# Mutating a minibinder against a Magnetococcus MORN variant repeat protein

The starting design was a 68-residue minibinder that laid two helices across the strands and adjoining loops of its target, a MORN variant repeat protein from Magnetococcus.

Target (possibly a single domain): MLLSFLSKRQRHGLVALLLGLLLTGCGPTEFSDLEMRGGRAYLKNSAVPYTGPVVAFFPSDEEGGERQIYMEGGFANGLRDGTWTTYRTNGGKIEDKYVLGRRNGTIKRFDARGKVRSEESYFNGRRHGGAVYYNEDGGVARNLYYQEGNLRAYPSPARRTMIEDKMKEGPDSDLLDIK

Starting binder: KEKKMLKVLKLLDKIFDILLDEGDPDELMEFEEHQEELKAELEKAVDEAEDGVVEVEFNGKTYRFELE

Helix 1 ran from target Pro59 past Arg88 to Arg117, and helix 2 returned along target Tyr133, Arg127 and Arg103. All structures and outcomes here were computed by a predictive model, not measured. Each variant was built on the best design so far, the baseline.

## Leu20 to Ala, Pro25 to Glu

Leu20 in helix 1 lay against target Arg109 and Arg117, and Pro25 in helix 2 against target Tyr133. With these mutations, the binder was predicted to bind worse. No reliable pose emerged, though lost nonpolar contact is a plausible cause.

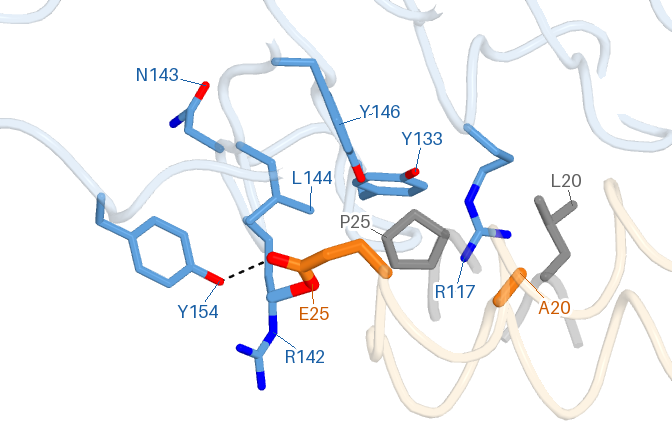
Leu20 to Ala and Pro25 to Glu near target Arg117 and Tyr133, with old side chains gray, new ones orange and target residues blue. In every panel, a dashed line is a polar contact in that particular model; some don't hold up in repeat predictions, and the text doesn't count them.

## Glu2 to Ile, Asp17 to Asn

In helix 1, Glu2 touched target Pro59 and hydrogen-bonded to the Ser60 backbone, while Asp17 engaged target Arg88 and Asn90. The variant underperformed the baseline in predicted binding. Its placement was uncertain, but removing acids may suit this arginine-rich surface poorly.

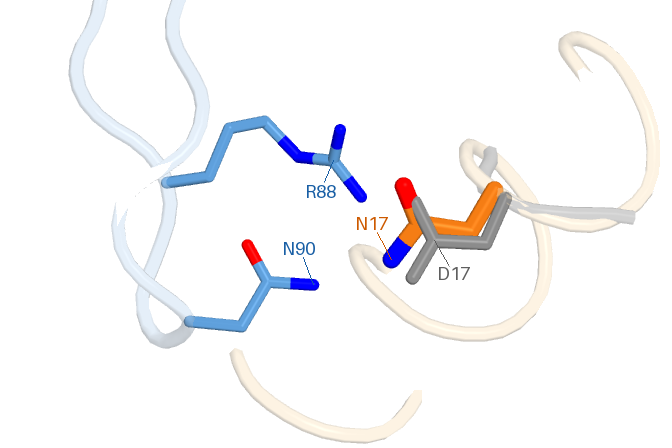
Asp17 to Asn, overlaid on the earlier pose, by target Arg88 and Asn90.

## Asp17 to Thr, Leu28 to Gln

Asp17 formed a salt bridge with target Arg88, and Leu28 in helix 2 rested on target Tyr133. The mutations were expected to make the binder less potent. Without a dependable pose, I couldn't separate the lost charge from the lost hydrophobic side chain.

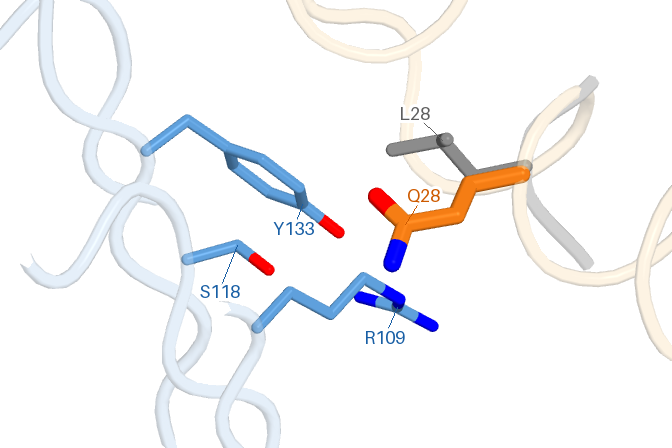
Leu28 to Gln, overlaid on the earlier pose, by target Arg109 and Tyr133.

## Met29 to Glu

Met29 in helix 2 only grazed target Arg127. Predicted affinity came out higher. Glu29 lay against that arginine and formed a salt bridge, so charge pairing probably explained the gain. This became the baseline.

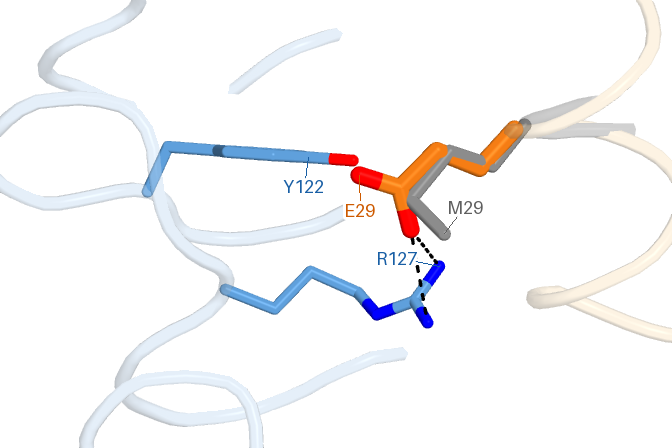
Met29 to Glu beside target Tyr122 and Arg127.

## Glu32 to Thr, Glu33 to Asp

In helix 2, Glu32 paired with target Arg103 and Arg109, while Glu33 had no consistent partner. With both mutations, modelled binding improved.

Thr32 touched target Ile94 and hydrogen-bonded to Arg109, while Asp33 took over the bridge to target Arg103. The binder's Leu28 backbone and Glu29 also gained hydrogen bonds, to target Arg109 and Tyr122 respectively. The pair seemingly added packing while keeping charge pairing, and both were carried forward.

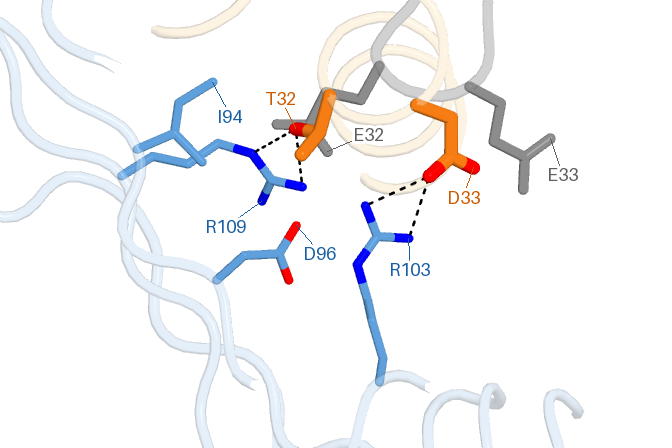
Glu32 to Thr and Glu33 to Asp among target Ile94, Arg103 and Arg109.

## Phe16 to Glu, Pro25 to Val

Phe16 in helix 1 nestled among target Arg88, Ile94 and Arg109, and Pro25 contacted target Arg127 and Tyr133. Predicted binding fell far below the baseline.

Glu16 bridged to Arg88 and Arg109, and Val25 kept proline's partners, but the recently gained Leu28 and Glu29 hydrogen bonds disappeared. Salt bridges may have been poor compensation for an aromatic ring, or proline's rigidity may have mattered.

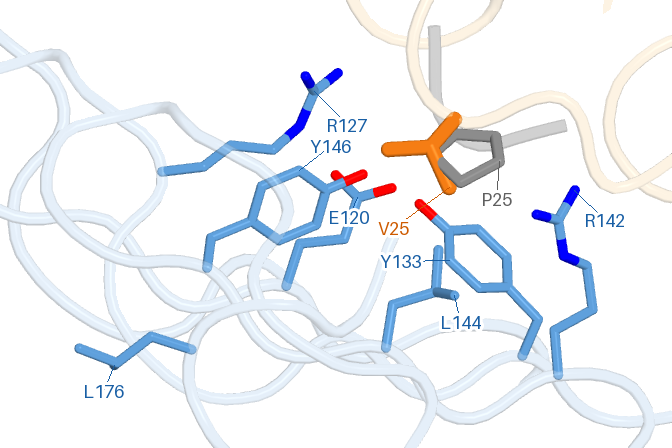
Pro25 to Val near target Arg127 and Tyr133.

## Leu9 to Ile, Gln35 to Glu

Leu9 in helix 1 covered target Phe58, Pro59 and Tyr70, while Gln35 in helix 2 touched target Thr86 and hydrogen-bonded to Arg88. The variant was predicted to be about equally potent. Ile9 held the patch except for Tyr70, and Glu35 formed a salt bridge with Arg88. Both looked conservative, and neither was kept.

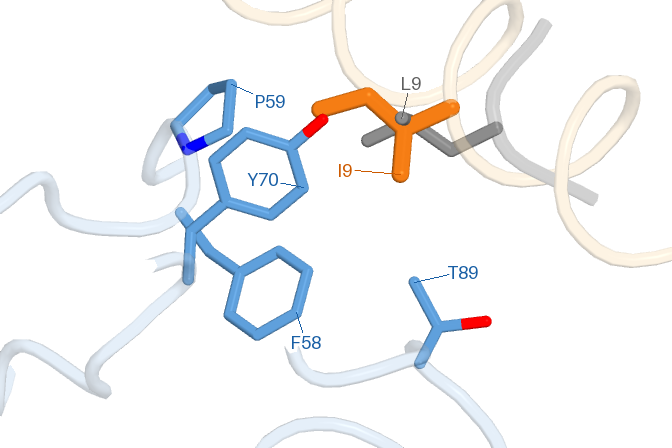
Leu9 to Ile against target Phe58, Pro59 and Tyr70.

## Leu12 to Ala, Asp13 to Gln

In helix 1, Leu12 brushed target Tyr70 and Arg88. Asp13 bridged to Arg88 and hydrogen-bonded to the side chain and backbone of target Thr89. Computed affinity dropped sharply, and the pose was unresolved. I suspect the longer, neutral glutamine couldn't reproduce aspartate's network, although shrinking Leu12 could also have loosened the binder.

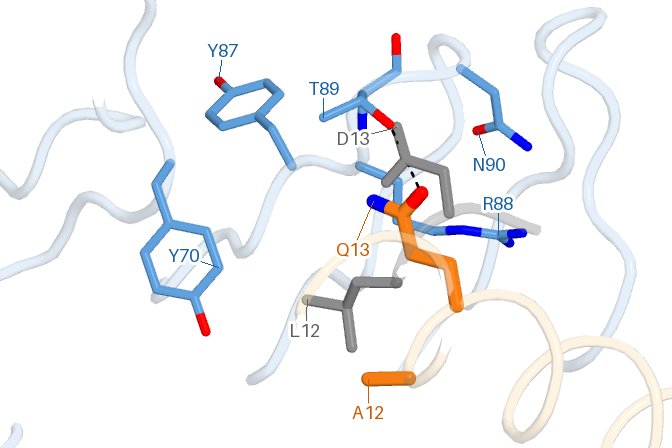
Leu12 to Ala and Asp13 to Gln near target Tyr70, Arg88 and Thr89.

## Phe16 to Glu, Thr32 to Glu

Phe16 and Thr32 both contacted target Ile94 and Arg109. With glutamates there, the binder was predicted to bind worse.

The pose shifted, and both acids found arginines, but neither packed on Ile94, and Glu32 approached the like-charged target Glu120. This spot seemingly needed packing more than extra charge.

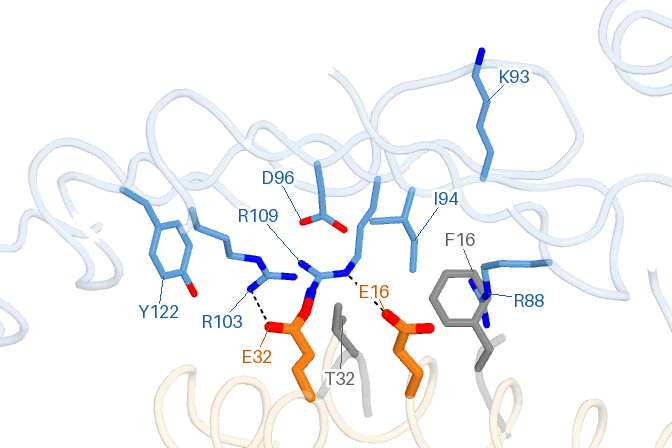
Phe16 to Glu and Thr32 to Glu around target Arg88, Ile94 and Arg109.

## Asp17 to Glu, Phe31 to Met

Asp17 hydrogen-bonded to target Asn90, and Phe31 in helix 2 leaned on target Ile94. The variant trailed the baseline in modelled binding. Glu17 kept the hydrogen bond, whereas Met31 left Ile94 and only skimmed target Arg88, making the lost ring the likelier cause.

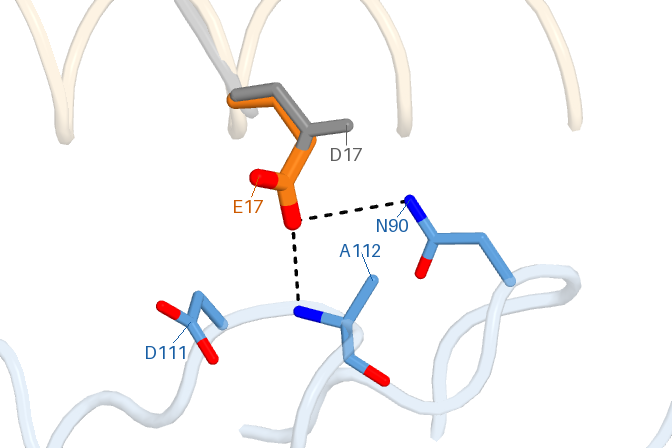
Asp17 to Glu beside target Asn90.

## Leu20 to Glu, Asp33 to Gly

Leu20 sat against target Arg109, Asp111 and Arg117, and Asp33 paired with target Arg103. The mutations were expected to leave the binder far less potent. No trustworthy pose resulted. Glu20 might have repelled Asp111, while Gly33 removed a charge and could have destabilized helix 2.

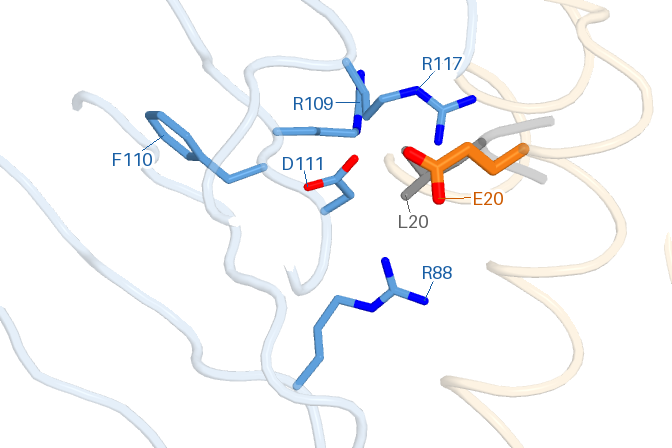
Leu20 to Glu among target Arg109, Asp111 and Arg117.

## Leu28 to Met, Glu29 to Gln

Leu28 contacted target Arg109 and Tyr133, and Glu29 engaged target Tyr122 and Arg127. Predicted affinity ended up much lower.

Met28 kept its packing but lost the backbone hydrogen bond to Arg109. Gln29 hydrogen-bonded to Arg127, without the salt bridge or the Tyr122 bond. That fit the earlier benefit of an acid at position 29, though methionine may have shared the blame.

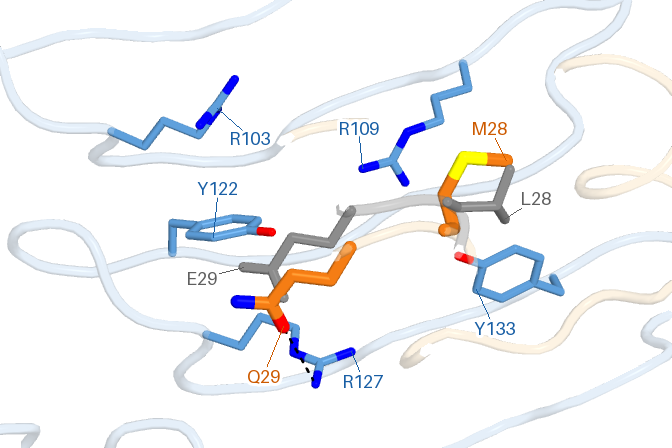
Leu28 to Met and Glu29 to Gln near target Arg109, Tyr122, Arg127 and Tyr133.

## Phe16 to Tyr, Gly23 to Lys

Phe16 lay among target Arg88, Ile94 and Arg109, while Gly23, in the loop between the helices, made a backbone hydrogen bond to target Arg142. With these mutations, predicted binding improved.

Tyr16 preserved the ring's packing and added hydrogen bonds to the backbone of target Lys93 and Phe110. Lys23 kept the Arg142 bond and reached across target Tyr133, Asn135 and Ala141, despite the like-charged Arg117 nearby. Either could have helped, and both joined the baseline.

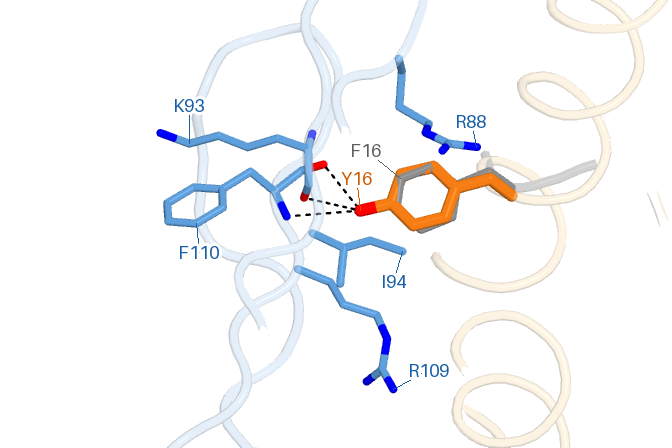
Phe16 to Tyr among target Arg88, Lys93, Ile94, Arg109 and Phe110.

## Leu9 to Asn, Leu20 to Tyr

Leu9 covered the target's Phe58 patch, and Leu20 fitted between target Arg109, Asp111 and Arg117. The variant fell well short of the baseline in predicted binding. The model couldn't place it reliably. Asparagine was perhaps too polar for its patch, or tyrosine too bulky for its site.

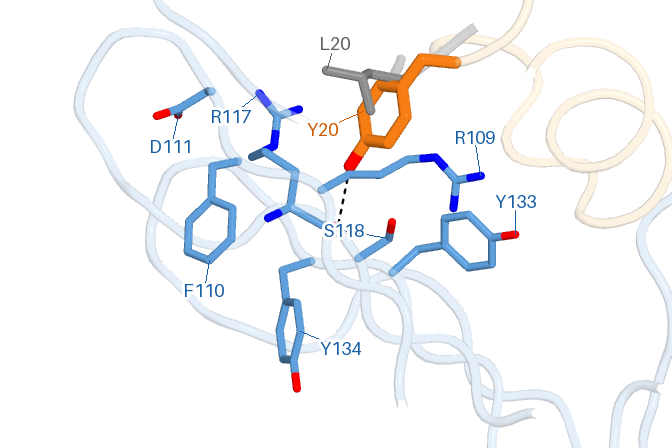
Leu20 to Tyr near target Arg109, Asp111 and Arg117.

## Pro25 to Tyr, Gln35 to Asn

Pro25 contacted target Arg127 and Tyr133, and Gln35 hydrogen-bonded to target Arg88. Modelled potency was greatly reduced.

Tyr25 spread over target Tyr133, Ala141 and Arg142, while Asn35 had no steady partner. The pose shifted, and binder Tyr16 lost target Lys93 and Ile94, so the larger ring may have pushed the binder out of position.

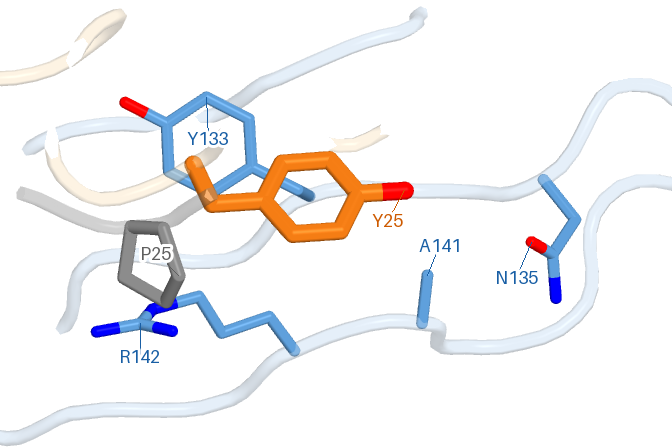
Pro25 to Tyr by target Tyr133, Ala141 and Arg142, with the old binder overlaid on the new pose.

## Leu28 to Tyr, Gln35 to Asn

Leu28 rested on target Arg109 and Tyr133, and Gln35 reached target Arg88. Computed affinity was far lower.

Tyr28 added contact with target Ser118 but lost the backbone bond to Arg109. The shorter Asn35 switched to target Tyr70, which binder Glu36 released. These modest changes didn't fully explain so large a drop.

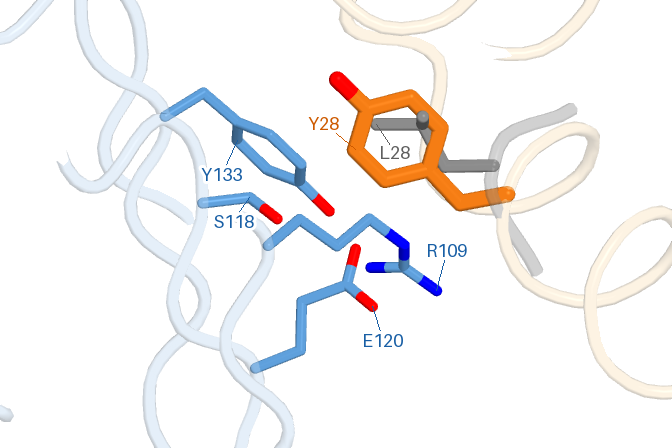
Leu28 to Tyr near target Arg109, Ser118 and Tyr133.

## Leu20 to Gln, Glu36 to Ser

Leu20 touched target Arg109, Asp111 and Arg117, and Glu36 in helix 2 hydrogen-bonded to target Tyr70. With both replaced, the binder was predicted to bind much worse.

Gln20 retained only Arg117, Ser36 found no lasting partner, and binder Tyr16 lost its hydrogen bonds to the target backbone. Leucine may have helped seat that neighboring ring.

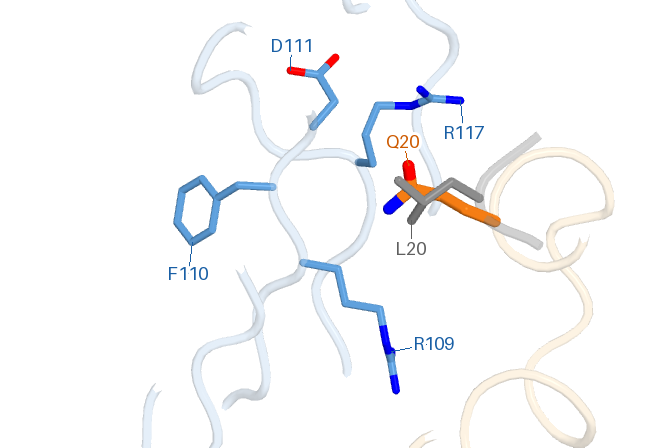
Leu20 to Gln among target Arg109, Asp111 and Arg117.

## The best design and what this target wants

The best design combined Phe16 to Tyr, Gly23 to Lys, Met29 to Glu, Glu32 to Thr and Glu33 to Asp. It was predicted to bind far better than the start, with a confidently modelled interface.

Final binder: KEKKMLKVLKLLDKIYDILLDEKDPDELEEFTDHQEELKAELEKAVDEAEDGVVEVEFNGKTYRFELE

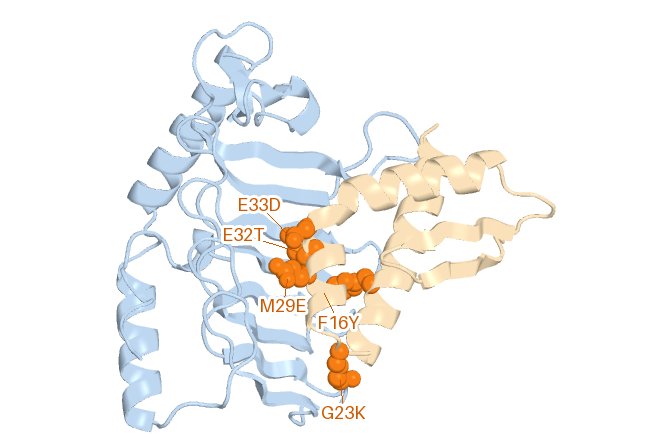
The final complex, with the target pale blue, the binder pale orange and mutated side chains as orange spheres.

The predictions favored a packed center ringed by well-placed acids. In the center, that meant an aromatic at binder position 16, with Tyr able to reach the target backbone, plus Phe31 and a small, neutral Thr32 over target Ile94. They also favored Leu or Ile at 9 on the target's Phe58 patch, leucines at 20 and 28 beside target Arg109, and Pro25 and Lys23 against target Tyr133.

Around that, the preferred polar pairings, binder first, were Asp13 with Arg88 and Thr89, Asp17 with Asn90, Glu29 with Arg127, Asp33 with Arg103, and Gln or Glu at 35 with Arg88. Only Glu29 was tested alone, so the other preferences are less certain.

The predictions argued against neutralizing those acids, shortening residue 35, putting bulky rings at 20, 25 or 28, and swapping central packing residues for acids just because arginines are nearby.